The target is methionine--tRNA ligase: MDYITIDEFSKVKLVVGKVIDVQDHPNADRLYILKVDLGNEVRQIVSGIKQWYKKEELLNKKIIIVYNLQPKNFRGVESQGMLLAAEDGNGNLSLLTVDRDIKEGSFVH

The starting binder is a nanobody, numbered sequentially rather than by an antibody scheme: QLQLVESGGGLVQAGGSMRLSCAASRNIASYVTGWHRQAPGKQRELVAKIQVSGTSYADSVKGRFTISRDNTKNTVYLQMNSLKVEDTAVYYCAAESAIMLTEYWGQGTQVTVSS

In silico complex, binder last:
């Protein structure tokens, strides 16, 4: 097992965001384009969770995103972060969220 | 890292059958996986794709090819029936993670269909 230090972990900035819009990706049938409200800004995030989540389940959902991930273009659409999910190895996927109500933009440690 | 290793290619007579296997180094049940092929002088094309939600096929292979998956063996298969000379190509296995959207490719396996 390769350990990391607390300083290494601290380089990853995680924040709570709220999904305020969900659109189908125009060039990839498995992708959504999410608009995620962080309180002081809105981020566009491309994600491949369409197989597990319908649009209506995602609207107003609070999720955890990697805030300082280098932006990347996916099939012509820029993604400004990445959401976090758990996978069980049986084809199930579950988004990480917050257990109790907390504002968008809250830091995650 | 995810490693993908194809096997099962070779020489086959037109009208014959062949099964390709793609062994993954770890679980890929949530990945979008598929087979692509590249014939000499042509661009690589998607042949078949399997996801949690189902399968899809290129028009040129519908009814002849079947993609399947055994998650307990981390293996994806392509059953190719009624092979044609036009199916001659290098076949590549590919997998893409749902969250990181990272694409992984195998080295490919040659399929040659002789008349």

Every structure and binding outcome described here is computed, and none comes from an experiment.

## Candidate 1

N27T+V52Y+E96Q+I99L gives a large predicted loss against the starting design. In the binder's CDR3, Ile99 rests on a hydrophobic patch of target Met82, Leu83, Ala85 and Leu93, whereas Leu99 reaches only Ala85. Gln96 trades a salt bridge to target Arg30 for a hydrogen bond, and Tyr52 shifts from target Trp52 to target Gln51. Thr27 preserves the old contacts. Poorer packing and lost charge pairing may both contribute.

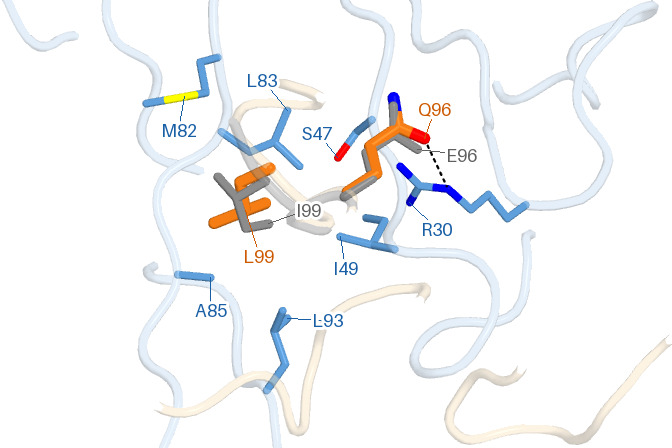
I99L and E96Q near target Arg30, Met82, Ala85 and Leu93, with old side chains gray, new ones orange and target residues blue. Dashes in these pictures mark polar contacts in a single prediction; only those that persist from model to model count as bonds in the text.

## Candidate 2

With S30N+Q51T+A98T+M100L, computed binding goes down. Binder Asn30 adds contacts around target Gly91 and Asn92, but Thr98 lacks the backbone hydrogen bond that Ala98 makes to target Gly48, and Thr51 no longer lies against target Gln51. The additions apparently cannot offset the losses.

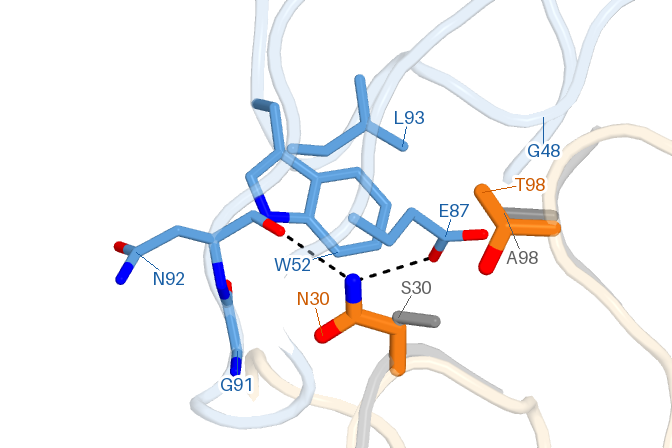
S30N and A98T among target Gly48, Trp52, Glu87 and Asn92.

## Candidate 3

A29L+M100L reduces predicted binding. Binder Leu29 touches target Gly91 as well as Asn90, and Leu100 meets target Met82 as methionine does. The cost may lie elsewhere: binder Lys49 loses its salt bridge to target Asp29, and Val52 leaves target Trp52.

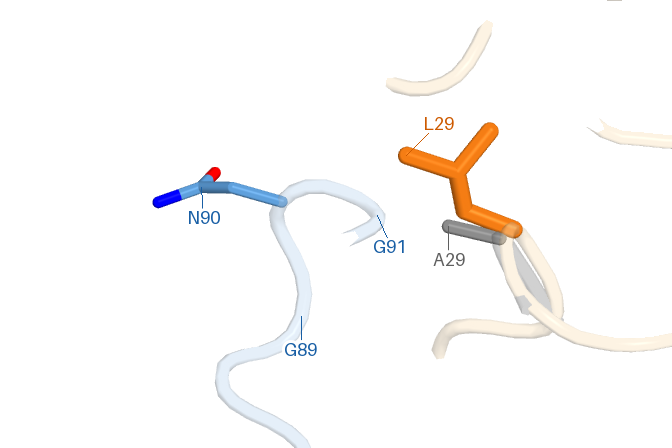
A29L beside target Gly89, Asn90 and Gly91.

## Candidate 4

For S30K+I99F, the predicted loss is large. No reliable bound arrangement emerges, so only the old contacts offer clues. Binder Ser30 fits against target Trp52 and hydrogen-bonds to Glu87, while Ile99 covers the hydrophobic patch. Either site may struggle to hold a bigger side chain.

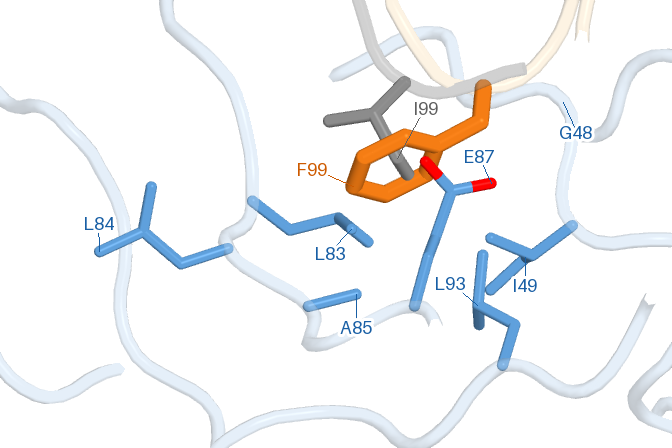
I99F with target Leu83, Ala85, Glu87 and Leu93.

## Candidate 5

A29S+S53N leaves predicted binding essentially unchanged. Binder Ser29 gains hydrogen bonds to the backbone of target Gly89 and Gly91, while Asn53 gives up Ser53's hydrogen bonds to target Gln51 and only grazes it. The effects may cancel, or both may be small. The starting sequence remains the working design.

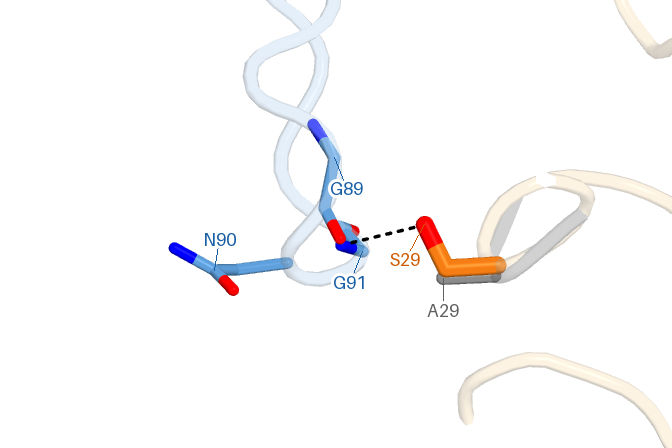
A29S next to the target loop from Gly89 to Gly91.

## Candidate 6

Under Q51Y+L101W, computed binding falls steeply. Binder Leu101 sits among target Leu31, Val46 and Phe74. Tryptophan keeps Phe74 but moves to a surface including Leu69, Lys72 and Met82, and binder Tyr51 abandons target Gln51 for Arg30. The salt bridge to target Asp29 also disappears, suggesting that the bulky rings displace the binder.

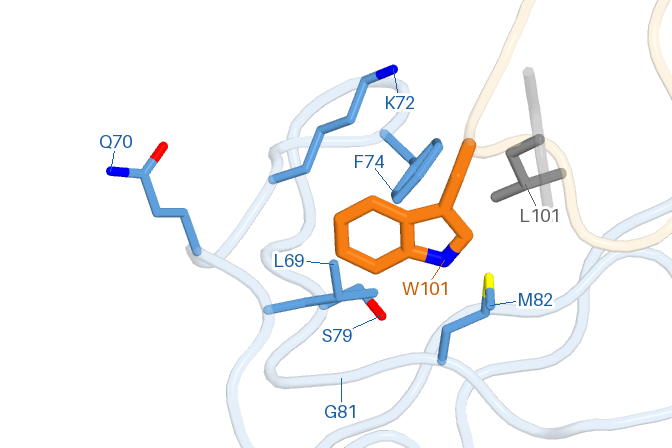
L101W near target Leu69, Lys72, Phe74 and Met82, with the old binder overlaid on the new pose.

## Candidate 7

A29V+K49R gives a predicted gain and becomes the working design. Binder Arg49 forms the same salt bridge to target Asp29 as lysine, and Val29 only brushes the loop where alanine touches target Asn90. These contacts do not explain the gain, and neither substitution can be credited alone.

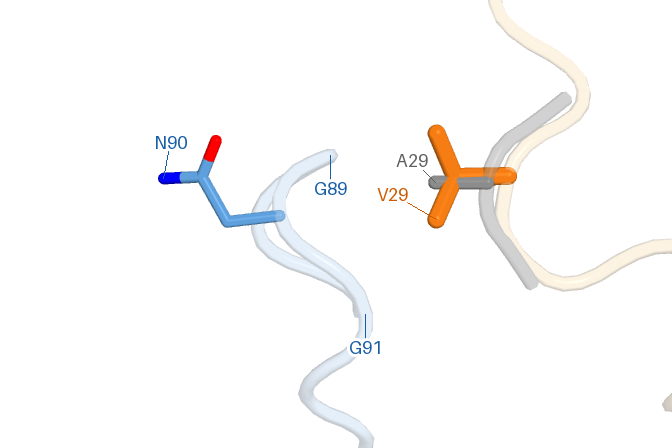
A29V alongside target Gly89, Asn90 and Gly91.

## Candidate 8

With R49Q+L101Y, predicted binding is greatly reduced from the new working design. Neutral binder Gln49 cannot form the salt bridge to target Asp29. Tyr101 hydrogen-bonds to the backbone of target Val46, but leaves Leu31 and touches Met82, which binder Ile99 now loses. The ring may be crowding its neighbor.

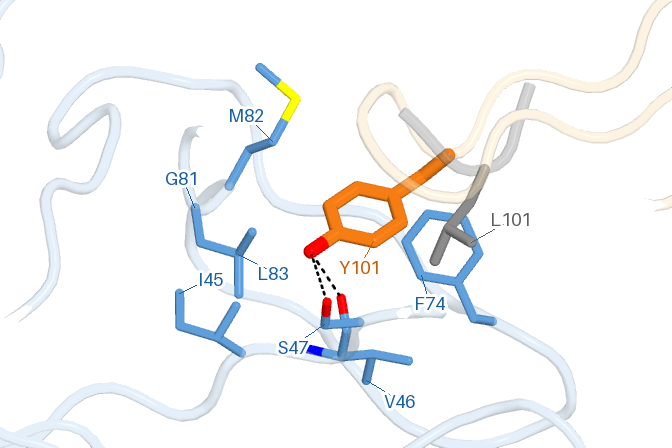
L101Y among target Val46, Ser47, Phe74 and Met82.

## Candidate 9

E96Q+L101V lowers computed binding. Binder Val101 retains leucine's partners and adds target Ser47, while Gln96 again replaces the salt bridge to target Arg30 with a hydrogen bond. The missing charge is a plausible cause, although the shorter valine could also fill its site less well.

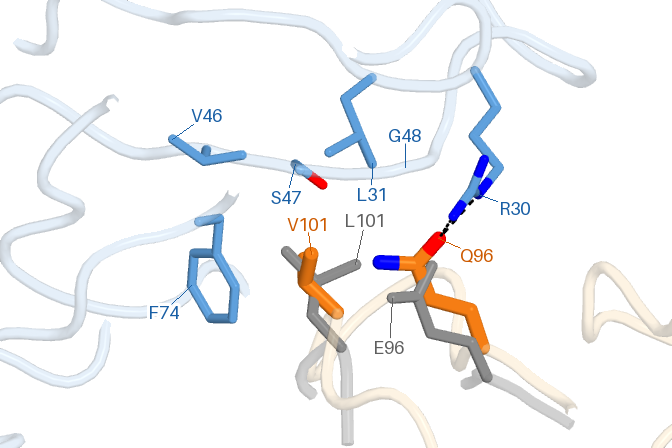
L101V and E96Q with target Arg30, Leu31, Val46 and Phe74.

## Candidate 10

The result of V29L+S30N+S53D+L101M is a large predicted loss. Binder Leu29, Asn30 and Met101 all maintain or extend their contacts, but CDR2 loosens. Asp53 and Val52 both lack the earlier backbone hydrogen bonds to target Gln51, and Val52 comes off target Trp52. That disruption may outweigh the added packing.

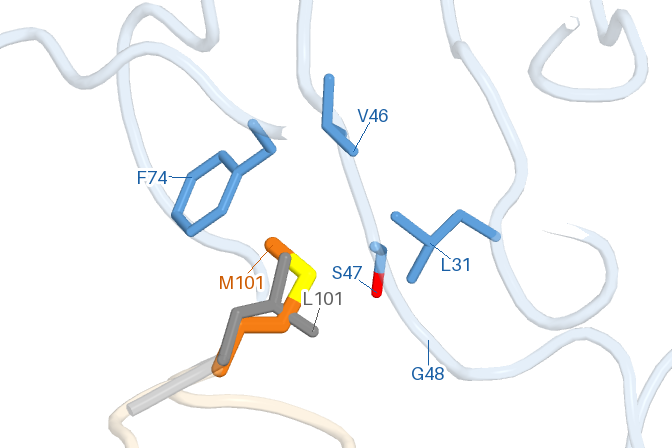
L101M beside target Leu31, Val46, Ser47 and Phe74.

## Candidate 11

S30M+A98Y sends computed binding sharply down. Binder Met30 covers more surface than serine but loses the hydrogen bond to target Glu87. Tyr98 preserves the backbone bond to target Gly48, yet binder Arg49 parts from target Asp29. Extra bulk here seems a poor exchange for polar pairing.

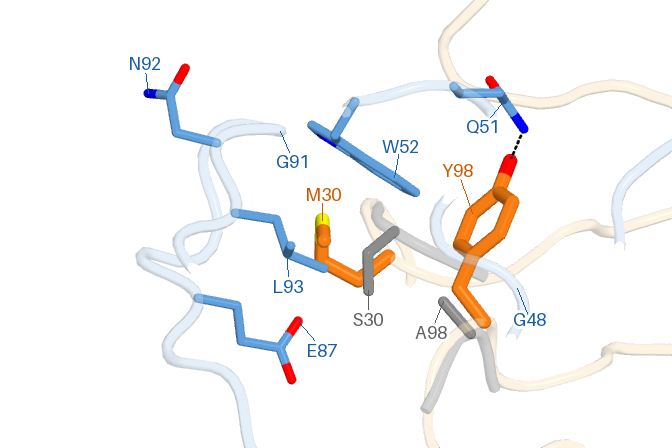
S30M and A98Y around target Gly48, Gln51, Trp52 and Glu87.

## Candidate 12

N27P+E96A+A98D+L101F brings a large predicted loss. The binder cannot be placed with confidence, so its new contacts are unknown. Chemically, Ala96 removes the charge that pairs with target Arg30, Asp98 puts a charge where alanine meets target Trp52, and Phe101 is another aromatic replacement for leucine. Any of these could matter, as could Pro27.

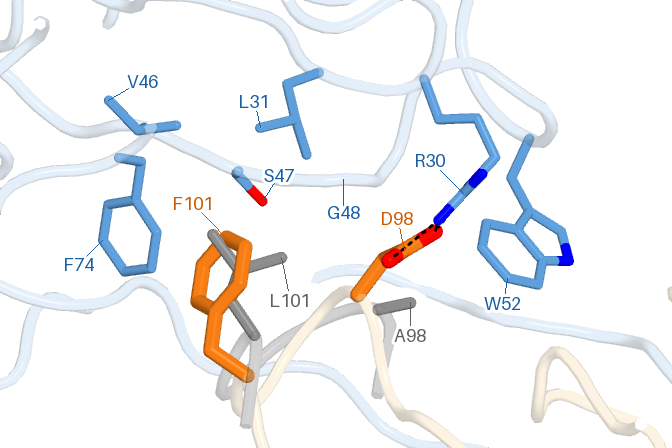
L101F and A98D with target Val46, Gly48, Trp52 and Phe74.

## Candidate 13

After V52I+L101M, predicted binding is reduced. Binder Ile52 keeps valine's contacts and adds target Gly91, while Met101 exchanges target Leu31 for Ser47. Flexible methionine may fit less well than leucine, but these modest differences do not clearly explain the result.

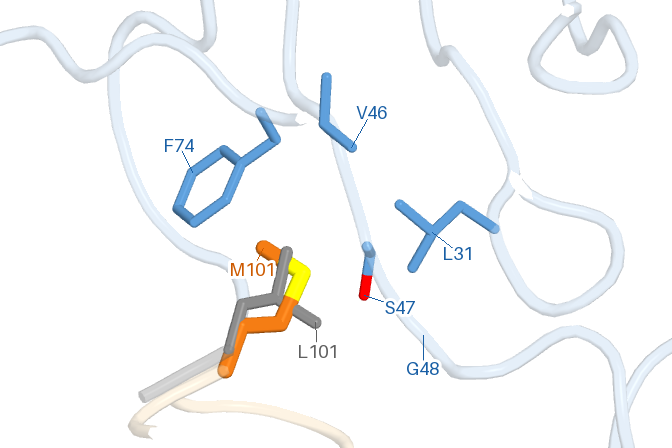
L101M shown with target Leu31, Val46, Ser47 and Phe74.

## Candidate 14

With G54D+A98P, computed binding goes up, and both substitutions join the working design. Binder Gly54 has no stable partner, whereas Asp54 forms a salt bridge to target Arg30, which binder Glu96 relinquishes. Pro98 keeps the backbone bond to target Gly48 and the contact with Trp52, and now also presses against Gly48.

Proline can still accept a hydrogen bond through its carbonyl, and its ring may steady CDR3. Either substitution could underlie the gain, which comes despite lost backbone bonds from CDR2 to target Gln51.

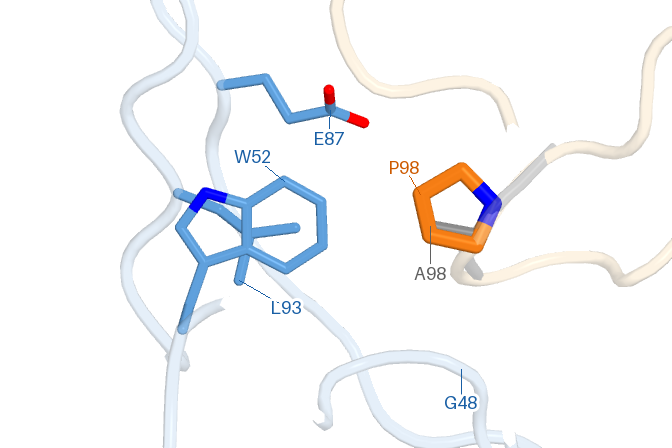
A98P near target Gly48, Trp52, Glu87 and Leu93.

## Candidate 15

V32A+R49G+V52W+D54G greatly reduces predicted binding. Glycines at binder positions 49 and 54 erase their salt bridges to target Asp29 and Arg30. The binder's new Trp52 leaves target Trp52 and Gly91 for Lys50 and Gln51. Binder Glu96 pairs with target Arg30 again, apparently without making up the difference.

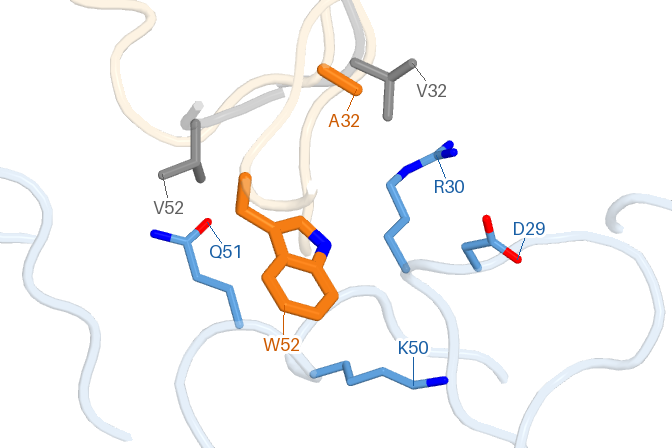
V52W and V32A near target Asp29, Arg30, Lys50 and Gln51, with the old binder overlaid on the new pose.

## Candidate 16

I28F+V32L+V52L+S97H improves predicted binding, and the whole set is carried forward. Binder His97 hydrogen-bonds to target Glu87, where Ser97 has no lasting contact, and Asp54 gains a hydrogen bond to target Gln51. The leucines keep the partners of the valines they replace, and Phe28 makes no consistent contact. The new polar bonds are a reasonable explanation, though no substitution is isolated.

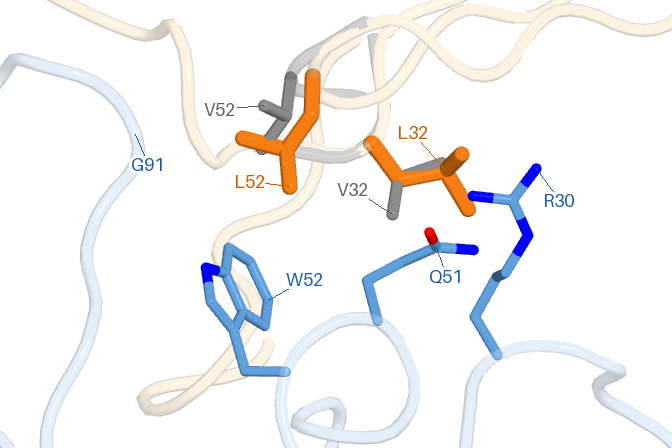
V52L and V32L with target Arg30, Gln51, Trp52 and Gly91.

## Candidate 17

With S30T+R49K, computed binding holds about level, and the working design stays as it is. Binder Thr30 keeps serine's hydrogen bond to target Glu87 and adds some packing, while Lys49 maintains the salt bridge to target Asp29. Conserving the hydroxyl and the positive charge appears sufficient.

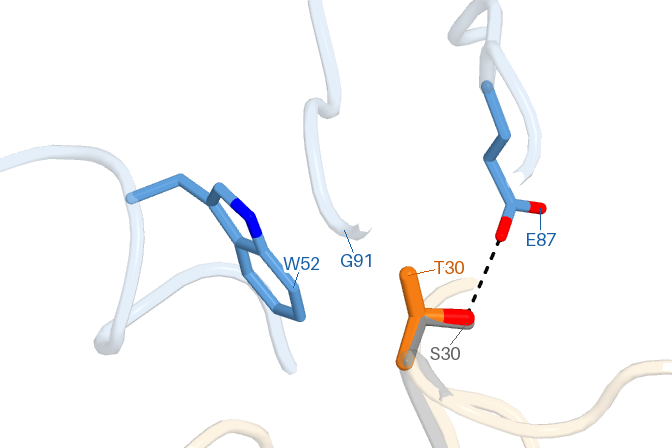
S30T beside target Trp52, Glu87 and Gly91.

## The resulting design

Candidate 16 is the best overall, with a large predicted gain over the start and a confidently modelled interface. It carries I28F+A29V+V32L+K49R+V52L+G54D+S97H+A98P.

Its sequence is: QLQLVESGGGLVQAGGSMRLSCAASRNFVSYLTGWHRQAPGKQRELVARIQLSDTSYADSVKGRFTISRDNTKNTVYLQMNSLKVEDTAVYYCAAEHPIMLTEYWGQGTQVTVSS

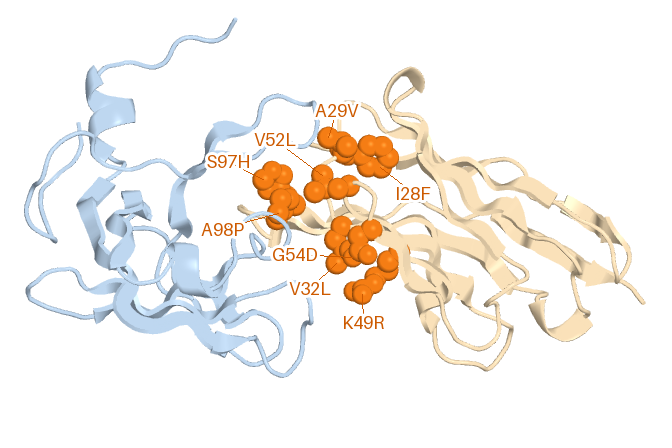
The whole final complex, with the target pale blue, the binder pale orange and side chains that differ from the start as orange spheres.

## What the target wants

The predictions favor aliphatic side chains in the binder's CDR3: Ile99 on target Met82, Leu83, Ala85 and Leu93, Met100 on Met82, and Leu101 on Val46 and Phe74. Every candidate altering these shows a predicted loss, though always alongside other substitutions. Position 98 suits a compact residue, proline or alanine, whose backbone bonds to target Gly48.

Around this core, the predictions favor complementary polar groups. Binder position 49 takes arginine or lysine for target Asp29, and target Arg30 is best met by an acid, finally Asp54, with Glu96 pairing with target Arg75. Serine or threonine at binder position 30, together with His97, hydrogen-bonds to target Glu87, while Asn27 bonds to the backbone of target Gly89. Medium aliphatic residues at binder positions 32 and 52 lie against target Arg30 and Trp52, respectively.

The same predictions argue against aromatic rings at binder positions 52, 98, 99 and 101, long side chains at 30, and removal of the charges at 49, 54 and 96. Added contact is seldom favored when it costs an existing salt bridge or hydrogen bond without supplying a replacement.